An isoleucine on a strand of our target, a DUF2442 domain-containing protein, offers a greasy foothold amid charged residues. Our binder is an antibody Fv, numbered sequentially along each chain.

Target: MNTLAIKFDDHAVDVSFTKTSLHFVLADGREISAPLEWFPRLRDATDDERKNWRFIGNGLGVHWSKIDEDVSVKALMKGTD

Starting design: VH: EVQLVESGGGLVQPGGSLRLSCAASGFTFSSSHMSWVRQAPGKGLEWVSVILDSGRTKYADSVKGRFTISRHNSKNTLYLQMNSLRAEDTAVYYCARRDFGFDVWGQGTTVTVSS VL: DIVMTQSPSFLSASVGDRVTITCRASQGGNFGFVAWYQQKPGKAPKLLIYAVDNLQSGVPSRFSGSGSGTEFTLTISSLQPEDFATYYCQQGSISRPPTFGQGTKLEIK

Predicted structure:
């Protein structure tokens, strides 16, 4: 028996990188990849800079303090950013 | 349970200095971005300064070079050193935690700059 | 710098009315970092809405947010006596200086 109807939870619980993509794992089990080309500061960042991130809004967004970059997971899912 | 309490406001003459403090409790201060926001009498909100969890700081143009934001993580305290005060710095100064927006605010401390 | 312009600057309404306040950004790129605040006289601002349309904990469900691009709205579906206050929008990611709208004063008609 399913516990509930589909309840989206857009909060990220993990952040990672591939060669070409920024990757998020969401609390509801979905995974989102976005092209690194959309984020020049992250694309050009070192591995250390990329690893230095913190959740904001309990995972609705991510902040990279060394490169002053913010990404809204919610906005990525809507396709407006 | 999450609280911010400002102190250090008062009456000061133009050209004077004040140091504001903000005591934080109920959250992990060292992992938080902290800001000062002010409101002149009868006016809207004006951002003053931010200090990120990394220690990086930014200032509004109106205060750059005169104000210094700092933090003492082991004391859970945010500071604003205000030098070369002007009449237009008269305001209520709020300490605020920055997340997606400013999700926690203190009650403010009043700074009055008057001859 | 992104200027946030609220409309209207002043609003008179009756208890039970549906109220909408609009905030327009001078340019795009705020990427869902839009928040709304309520402020009553002599009190600190209170966060109502963050991330465009997320309701802050403890805020009544009659408050809602929407918008994208350069236009964002705060809606109060059925105005209550305690909702008469000044409302501010705010944009800006954590890494950039935030900017506030000039405020909308909501008064009883």
């Amino acid at each position: 028996m399913n516990t509930l109807a589909i309840k989206f939870d857009d909060h990220a619980v993990d952040v990672s990188f591939t060669k070409t993509s920024l990757h998020f794992v969401l609390a509801d089990g979905r995974e989102i990849s976005a092209p690194l080309e959309w984020f020049p500061r992250l694309r050009d960042a070192t591995d250390d800079e990329r690893k230095n991130w913190r959740f904001i809004g309990n995972g609705l967004g991510v902040h990279w303090s060394k490169i002053d970059e913010d990404v809204s997971v919610k906005a990525l899912m809507k396709g407006t950013d | 349970e999450v609280q911010l309490v400002e102190s250090g406001g008062g009456l000061v003459q133009p050209g004077g200095s004040l140091r504001l403090s903000c005591a934080a409790s109920g959250f992990t201060f060292s992992s938080s971005h902290m800001s000062w926001v002010r409101q002149a009498p009868g006016k809207g909100l004006e951002w003053v300064s931010v200090i990120l969890d990394s220690g990086r700081t930014k200032y509004a143009d109106s205060v750059k070079g005169r104000f210094t934001i700092s933090r003492h993580n082991s004391k859970n305290t945010l500071y604003l050193q205000m030098n070369s005060l002007r009449a237009e710095d008269t305001a209520v100064y709020y300490c605020a935690r920055r997340d997606f927006g400013f999700d926690v605010w203190g009650q403010g401390t009043t700074v009055t700059v008057s001859s | 710098d992104i200027v946030m312009t609220q409309s209207p600057s002043f609003l008179s309404a009756s208890v039970g009315d549906r109220v909408t306040i609009t905030c327009r950004a001078s340019q795009g790129g705020n990427f869902g970092f839009v928040a709304w605040y309520q402020q009553k006289p002599g009190k600190a601002p209170k966060l109502l809405i963050y991330a465009v349309d997320n309701l802050q904990s403890g805020v009544p469900s009659r408050f809602s947010g929407s918008g994208s691009g350069t236009e964002f709205t705060l809606t109060i579906s059925s105005l209550q006596p305690e909702d008469f206050a000044t409302y501010y929008c705010q944009q800006g990611s954590i890494s950039r200086p935030p900017t506030f709208g000039q405020g909308t004063k909501l008064e009883i008609k």

That isoleucine is the target's I56, and the starting design covers it with heavy-chain F100 and light-chain F33 and I94. Nearby on the target lie acidic D68 and D70 and, on a helix, basic K74. All structures and outcomes here are computed, with a model's assessment of the interface standing in for experiment. Each round is compared with the reference, the best design so far.

Q: Does heavy-chain L to W at position 52 reduce predicted affinity?

A: No, it seems steady. This CDR-H2 leucine only grazes the target's H63 and D68, and tryptophan only grazes H63. Despite small contact gains in the light chain, the extra bulk buys nothing, and leucine stays.

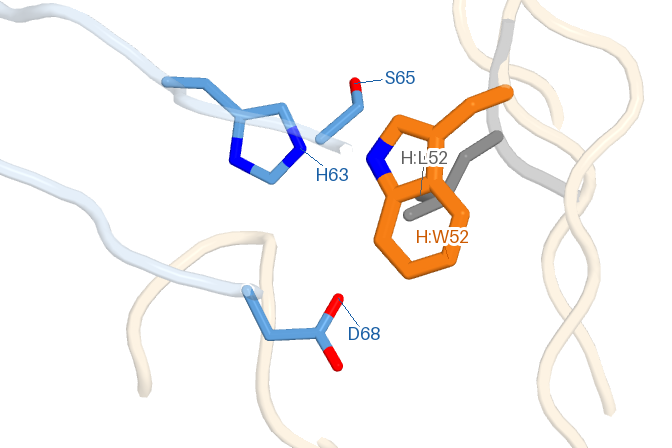
Heavy-chain L to W at position 52 near H63, S65 and D68, with the old side chain gray, the new one orange and target residues blue. In every panel, a dashed line is a polar contact in that particular model; the text counts only contacts that most of the models share.

Q: Where does light-chain S to H at position 95 land relative to the reference?

A: Below it in predicted binding. This CDR-L3 serine hydrogen-bonds to the target's H63 and D70 and rests against D68. With histidine, the model cannot place the binder confidently, perhaps because the ring crowds a tight polar spot.

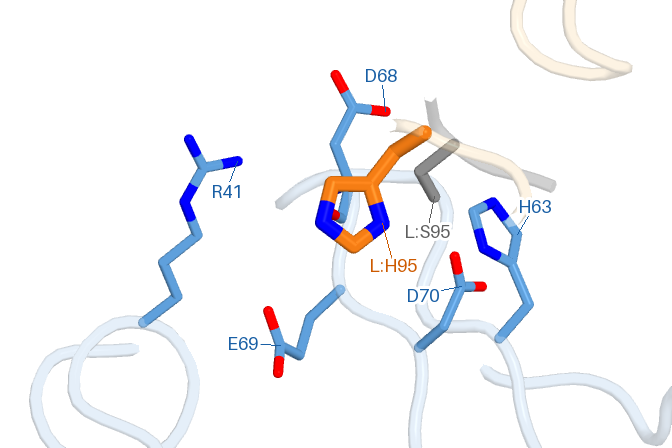
Light-chain S to H at position 95, with target H63, D68 and D70.

Q: Would light-chain G to R at position 32 bind better or worse?

A: Worse, by prediction. This CDR-L1 glycine has no consistent target contact, and arginine leaves the binding arrangement uncertain. Contacts do not explain the loss, though the loop may need glycine's flexibility.

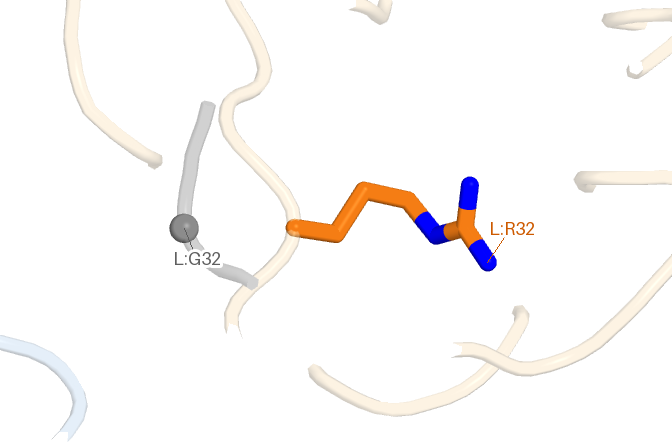
Light-chain G to R at position 32, overlaid on the earlier design's pose, with no target residue near enough to draw.

Q: Would you expect heavy-chain D to G at position 53 to help engagement?

A: No, it should hinder it. The CDR-H2 aspartate brushes the target's R54 and S65, and the glycine variant has no reliable placement. A negative charge near R54 may matter even without close contact.

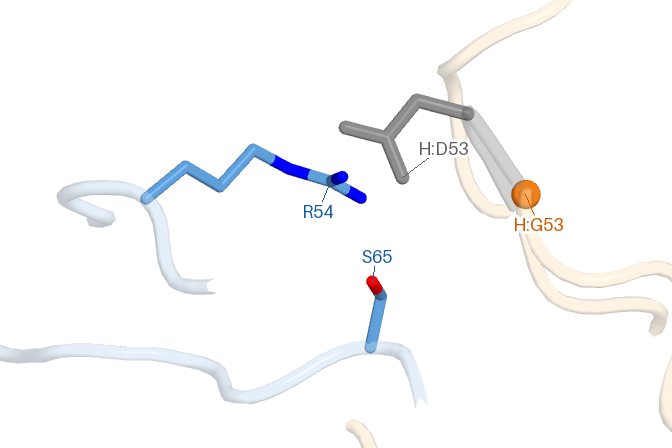
Heavy-chain D to G at position 53, with target R54 and S65.

Q: Does light-chain D to Q at position 53 hold the target more tightly?

A: Seemingly not; its predicted grip loosens. This CDR-L2 aspartate forms a salt bridge with the target's K74. Glutamine yields no trustworthy complex, which suggests that polarity cannot substitute for charge here.

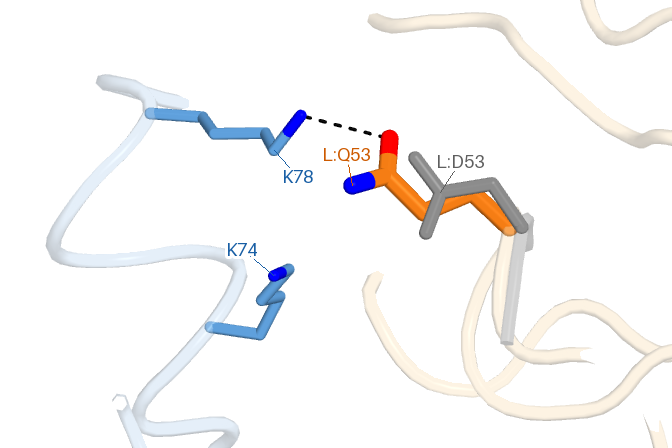
Light-chain D to Q at position 53, with target K74 and K78.

Q: Would you expect light-chain S to N at position 93 to destabilise the complex?

A: No, predicted stability stays about the same. Asparagine in CDR-L3 still lies against the target's D70 but loses serine's hydrogen bond to it. A new bond from the heavy-chain S31 backbone to target R54 may compensate. The starting design remains the reference.

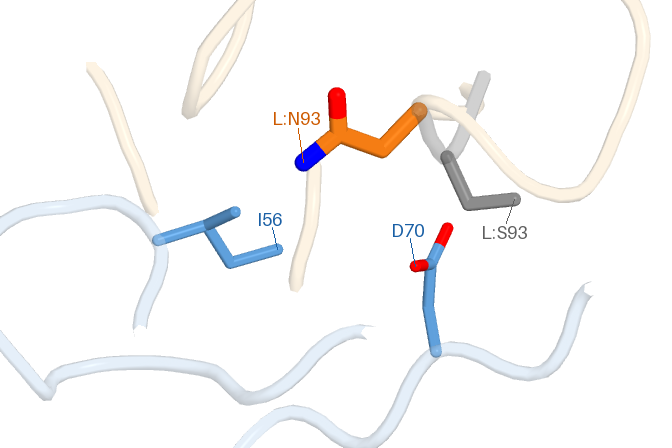
Light-chain S to N at position 93, with target I56 and D70.

Q: Does heavy-chain R to K at position 56 reduce predicted affinity?

A: No, it seems to increase. Both side chains reach from CDR-H2 to lie against the target's D68 and form a salt bridge with it, so the contacts leave the gain unexplained. The lysine variant becomes the reference.

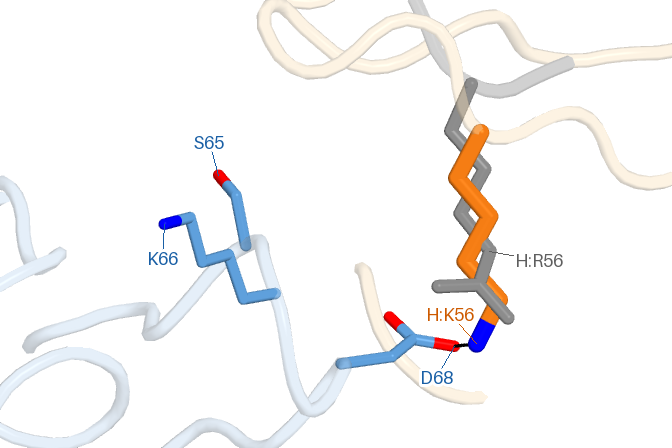
Heavy-chain R to K at position 56, with target S65, K66 and D68.

Q: Where does heavy-chain D to I at position 99 land?

A: Far below the reference in predicted binding. This CDR-H3 aspartate touches the target's I56 and hydrogen-bonds to the backbone of G57. Isoleucine's side chain cannot make that bond, which may be why no convincing complex emerges.

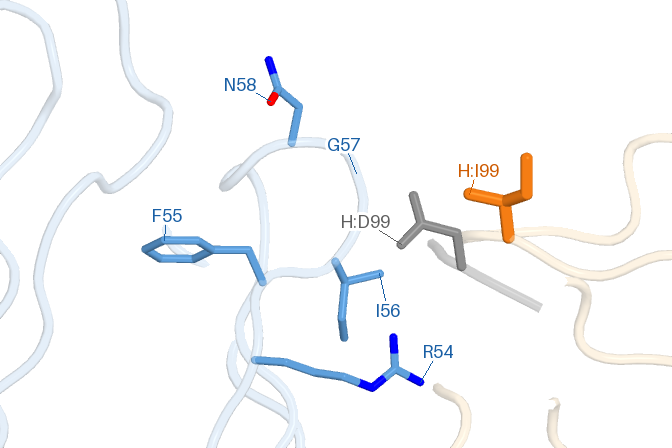
Heavy-chain D to I at position 99, with target I56, G57 and N58.

Q: With heavy-chain K56 in place, would heavy-chain D to G at position 53 bind better or worse?

A: Worse again, the model predicts. In this reference the aspartate hydrogen-bonds to the target's S65, while glycine again leaves the placement unresolved. Losing the carboxylate, loosening the loop, or both could be responsible.

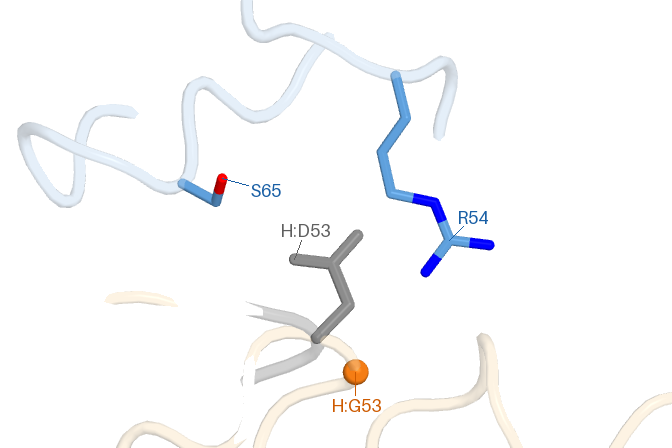
Heavy-chain D to G at position 53 in the K56 background, with target R54 and S65.

Q: Would you expect light-chain S to L at position 95 to help engagement?

A: No, it should hinder it greatly. Serine nestles against the target's D68 and E69, bonding to D70 through both side chain and backbone. Leucine gives no dependable arrangement, plausibly because it pushes a larger, oily group among acids.

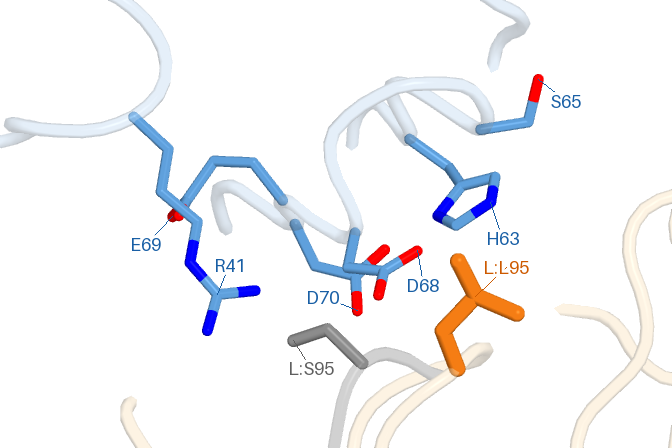
Light-chain S to L at position 95, with target D68, E69 and D70.

Q: Does heavy-chain H to F at position 33 hold the target more tightly?

A: Seemingly yes, with a large predicted gain. The CDR-H1 histidine hydrogen-bonds to the target's R54 and H63 and leans on R54. Phenylalanine gives up those bonds and packs against both residues, whose flat groups may suit a nonpolar ring.

Elsewhere, heavy-chain S31 and K56 gain hydrogen bonds to target R54 and the S65 backbone, respectively, and light-chain D53 gains a salt bridge to K78. The heavy chain loses D53's bond to S65, K56's packing against D68 and D99's against I56. This variant becomes the reference.

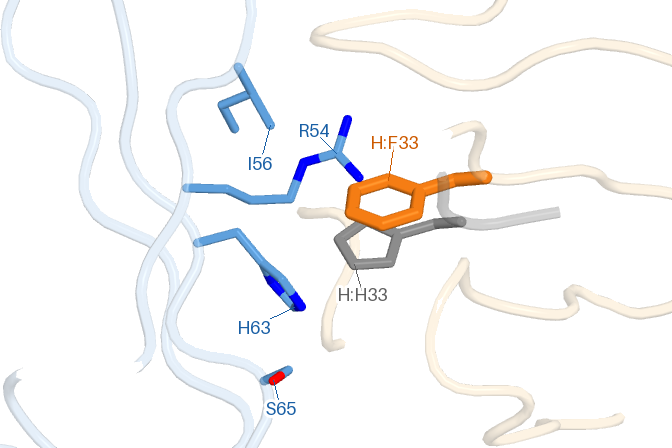
Heavy-chain H to F at position 33, with target R54 and H63.

Q: Would you expect heavy-chain D to T at position 99 to destabilise the complex?

A: Yes, severely, by prediction. Aspartate's bond to the target's G57 backbone disappears, and threonine makes no lasting contact. Although polar, it apparently lacks the carboxylate's reach or charge.

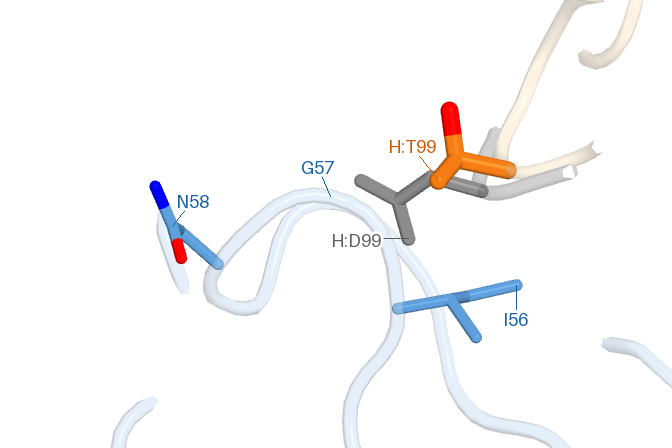
Heavy-chain D to T at position 99, with target I56, G57 and N58.

Q: Does light-chain V to T at position 52 reduce predicted affinity?

A: Yes, it seems to fall sharply. Neither residue touches the target consistently from this CDR-L2 position, so direct contacts offer no explanation. Elsewhere, packing shifts and hydrogen bonds to the target's H63 and S65 backbone vanish. Valine may support the loop from within.

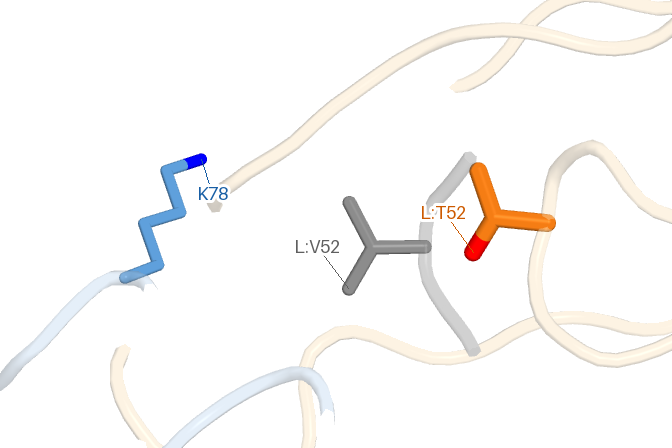
Light-chain V to T at position 52, with target K78.

Q: Where does light-chain S to D at position 95 land?

A: Far below the reference in predicted binding. Serine here bonds to the target's H63 and D70 and the backbones of D68 and E69. Aspartate finds a salt bridge with R41 but forfeits those bonds and puts negative charge beside D70, which probably outweighs the gain. Light-chain S93 also loses its bond to D70.

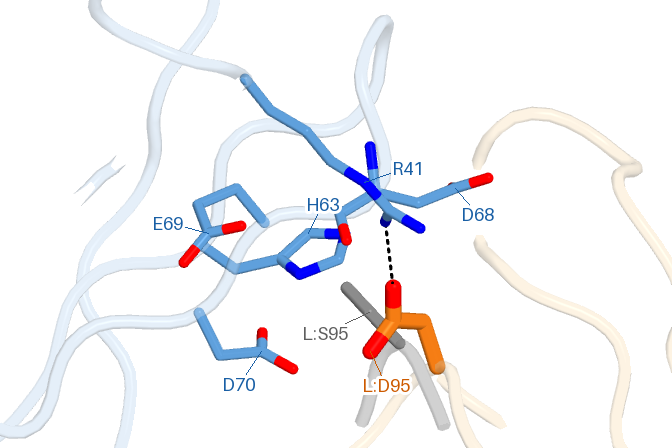
Light-chain S to D at position 95, with target R41, H63 and D70.

Q: Would light-chain S to I at position 95 bind better or worse?

A: Far worse, by prediction. Isoleucine keeps the contact with the target's D68 but none of serine's hydrogen bonds. Taken with histidine, leucine and aspartate, this suggests the spot needs a small, neutral hydrogen-bond donor.

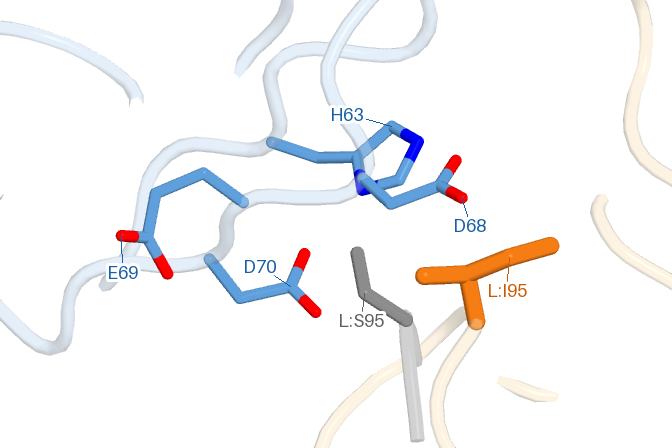
Light-chain S to I at position 95, with target H63, D68 and D70.

Q: Would you expect light-chain N to T at position 54 to help engagement?

A: Yes, it should help. In CDR-L2, threonine preserves asparagine's hydrogen bond to the target's K74 and adds packing against L60, plausibly through its methyl group. Heavy-chain F100 also picks up target G61, and the light-chain G69 backbone bonds to target D81. This is our new reference.

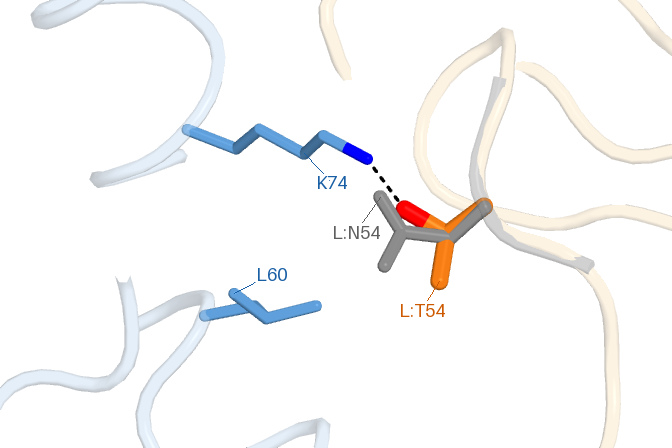
Light-chain N to T at position 54, with target L60 and K74.

Q: In this background, does heavy-chain D to I at position 99 hold the target more tightly?

A: Seemingly not; its predicted grip loosens greatly. Aspartate meets the target's I56 and bonds to the G57 backbone, whereas isoleucine merely skims G57. Light-chain Y50 and T54 also lose target L60, and T54 loses K74, suggesting that the aspartate helps seat both chains.

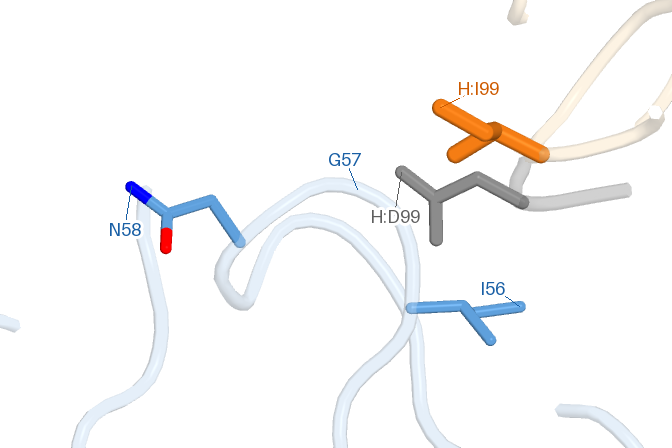
Heavy-chain D to I at position 99 in the light-chain T54 background, with target I56, G57 and N58.

The best design overall carries three mutations: heavy-chain R to K at position 56, heavy-chain H to F at position 33 and light-chain N to T at position 54. Its interface is confidently modelled, and its predicted binding is far better than the starting design's.

Final design: VH: EVQLVESGGGLVQPGGSLRLSCAASGFTFSSSFMSWVRQAPGKGLEWVSVILDSGKTKYADSVKGRFTISRHNSKNTLYLQMNSLRAEDTAVYYCARRDFGFDVWGQGTTVTVSS VL: DIVMTQSPSFLSASVGDRVTITCRASQGGNFGFVAWYQQKPGKAPKLLIYAVDTLQSGVPSRFSGSGSGTEFTLTISSLQPEDFATYYCQQGSISRPPTFGQGTKLEIK

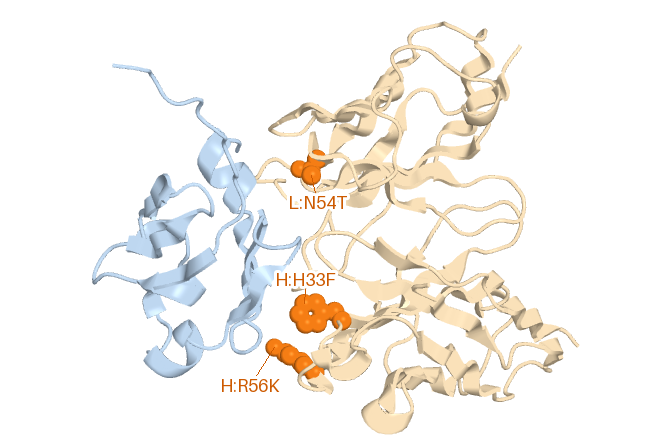
The final complex, with the target pale blue, the binder pale orange and side chains that differ from the start as orange spheres.

What does this target want? The predicted interface centres on nonpolar cover for its I56, supplied by heavy-chain F100 and light-chain F33 and I94, although those positions are untested. Around that core, the predictions favor phenylalanine at heavy-chain 33 against R54 and H63, and threonine at light-chain 54 to meet both L60 and K74. They favor serine at light-chain 95 beside D68 to D70, and aspartate at heavy-chain 99 for the G57 backbone. Charges should complement the target: lysine at heavy-chain 56 joins heavy-chain K58 at D68, heavy-chain D53 faces R54, and light-chain D53 faces K74 and K78.

The predictions argue against bulk or negative charge at light-chain 95 and against giving up any of those three binder aspartates. They also favor keeping light-chain G32 and V52, which appear to matter without steadily touching the target.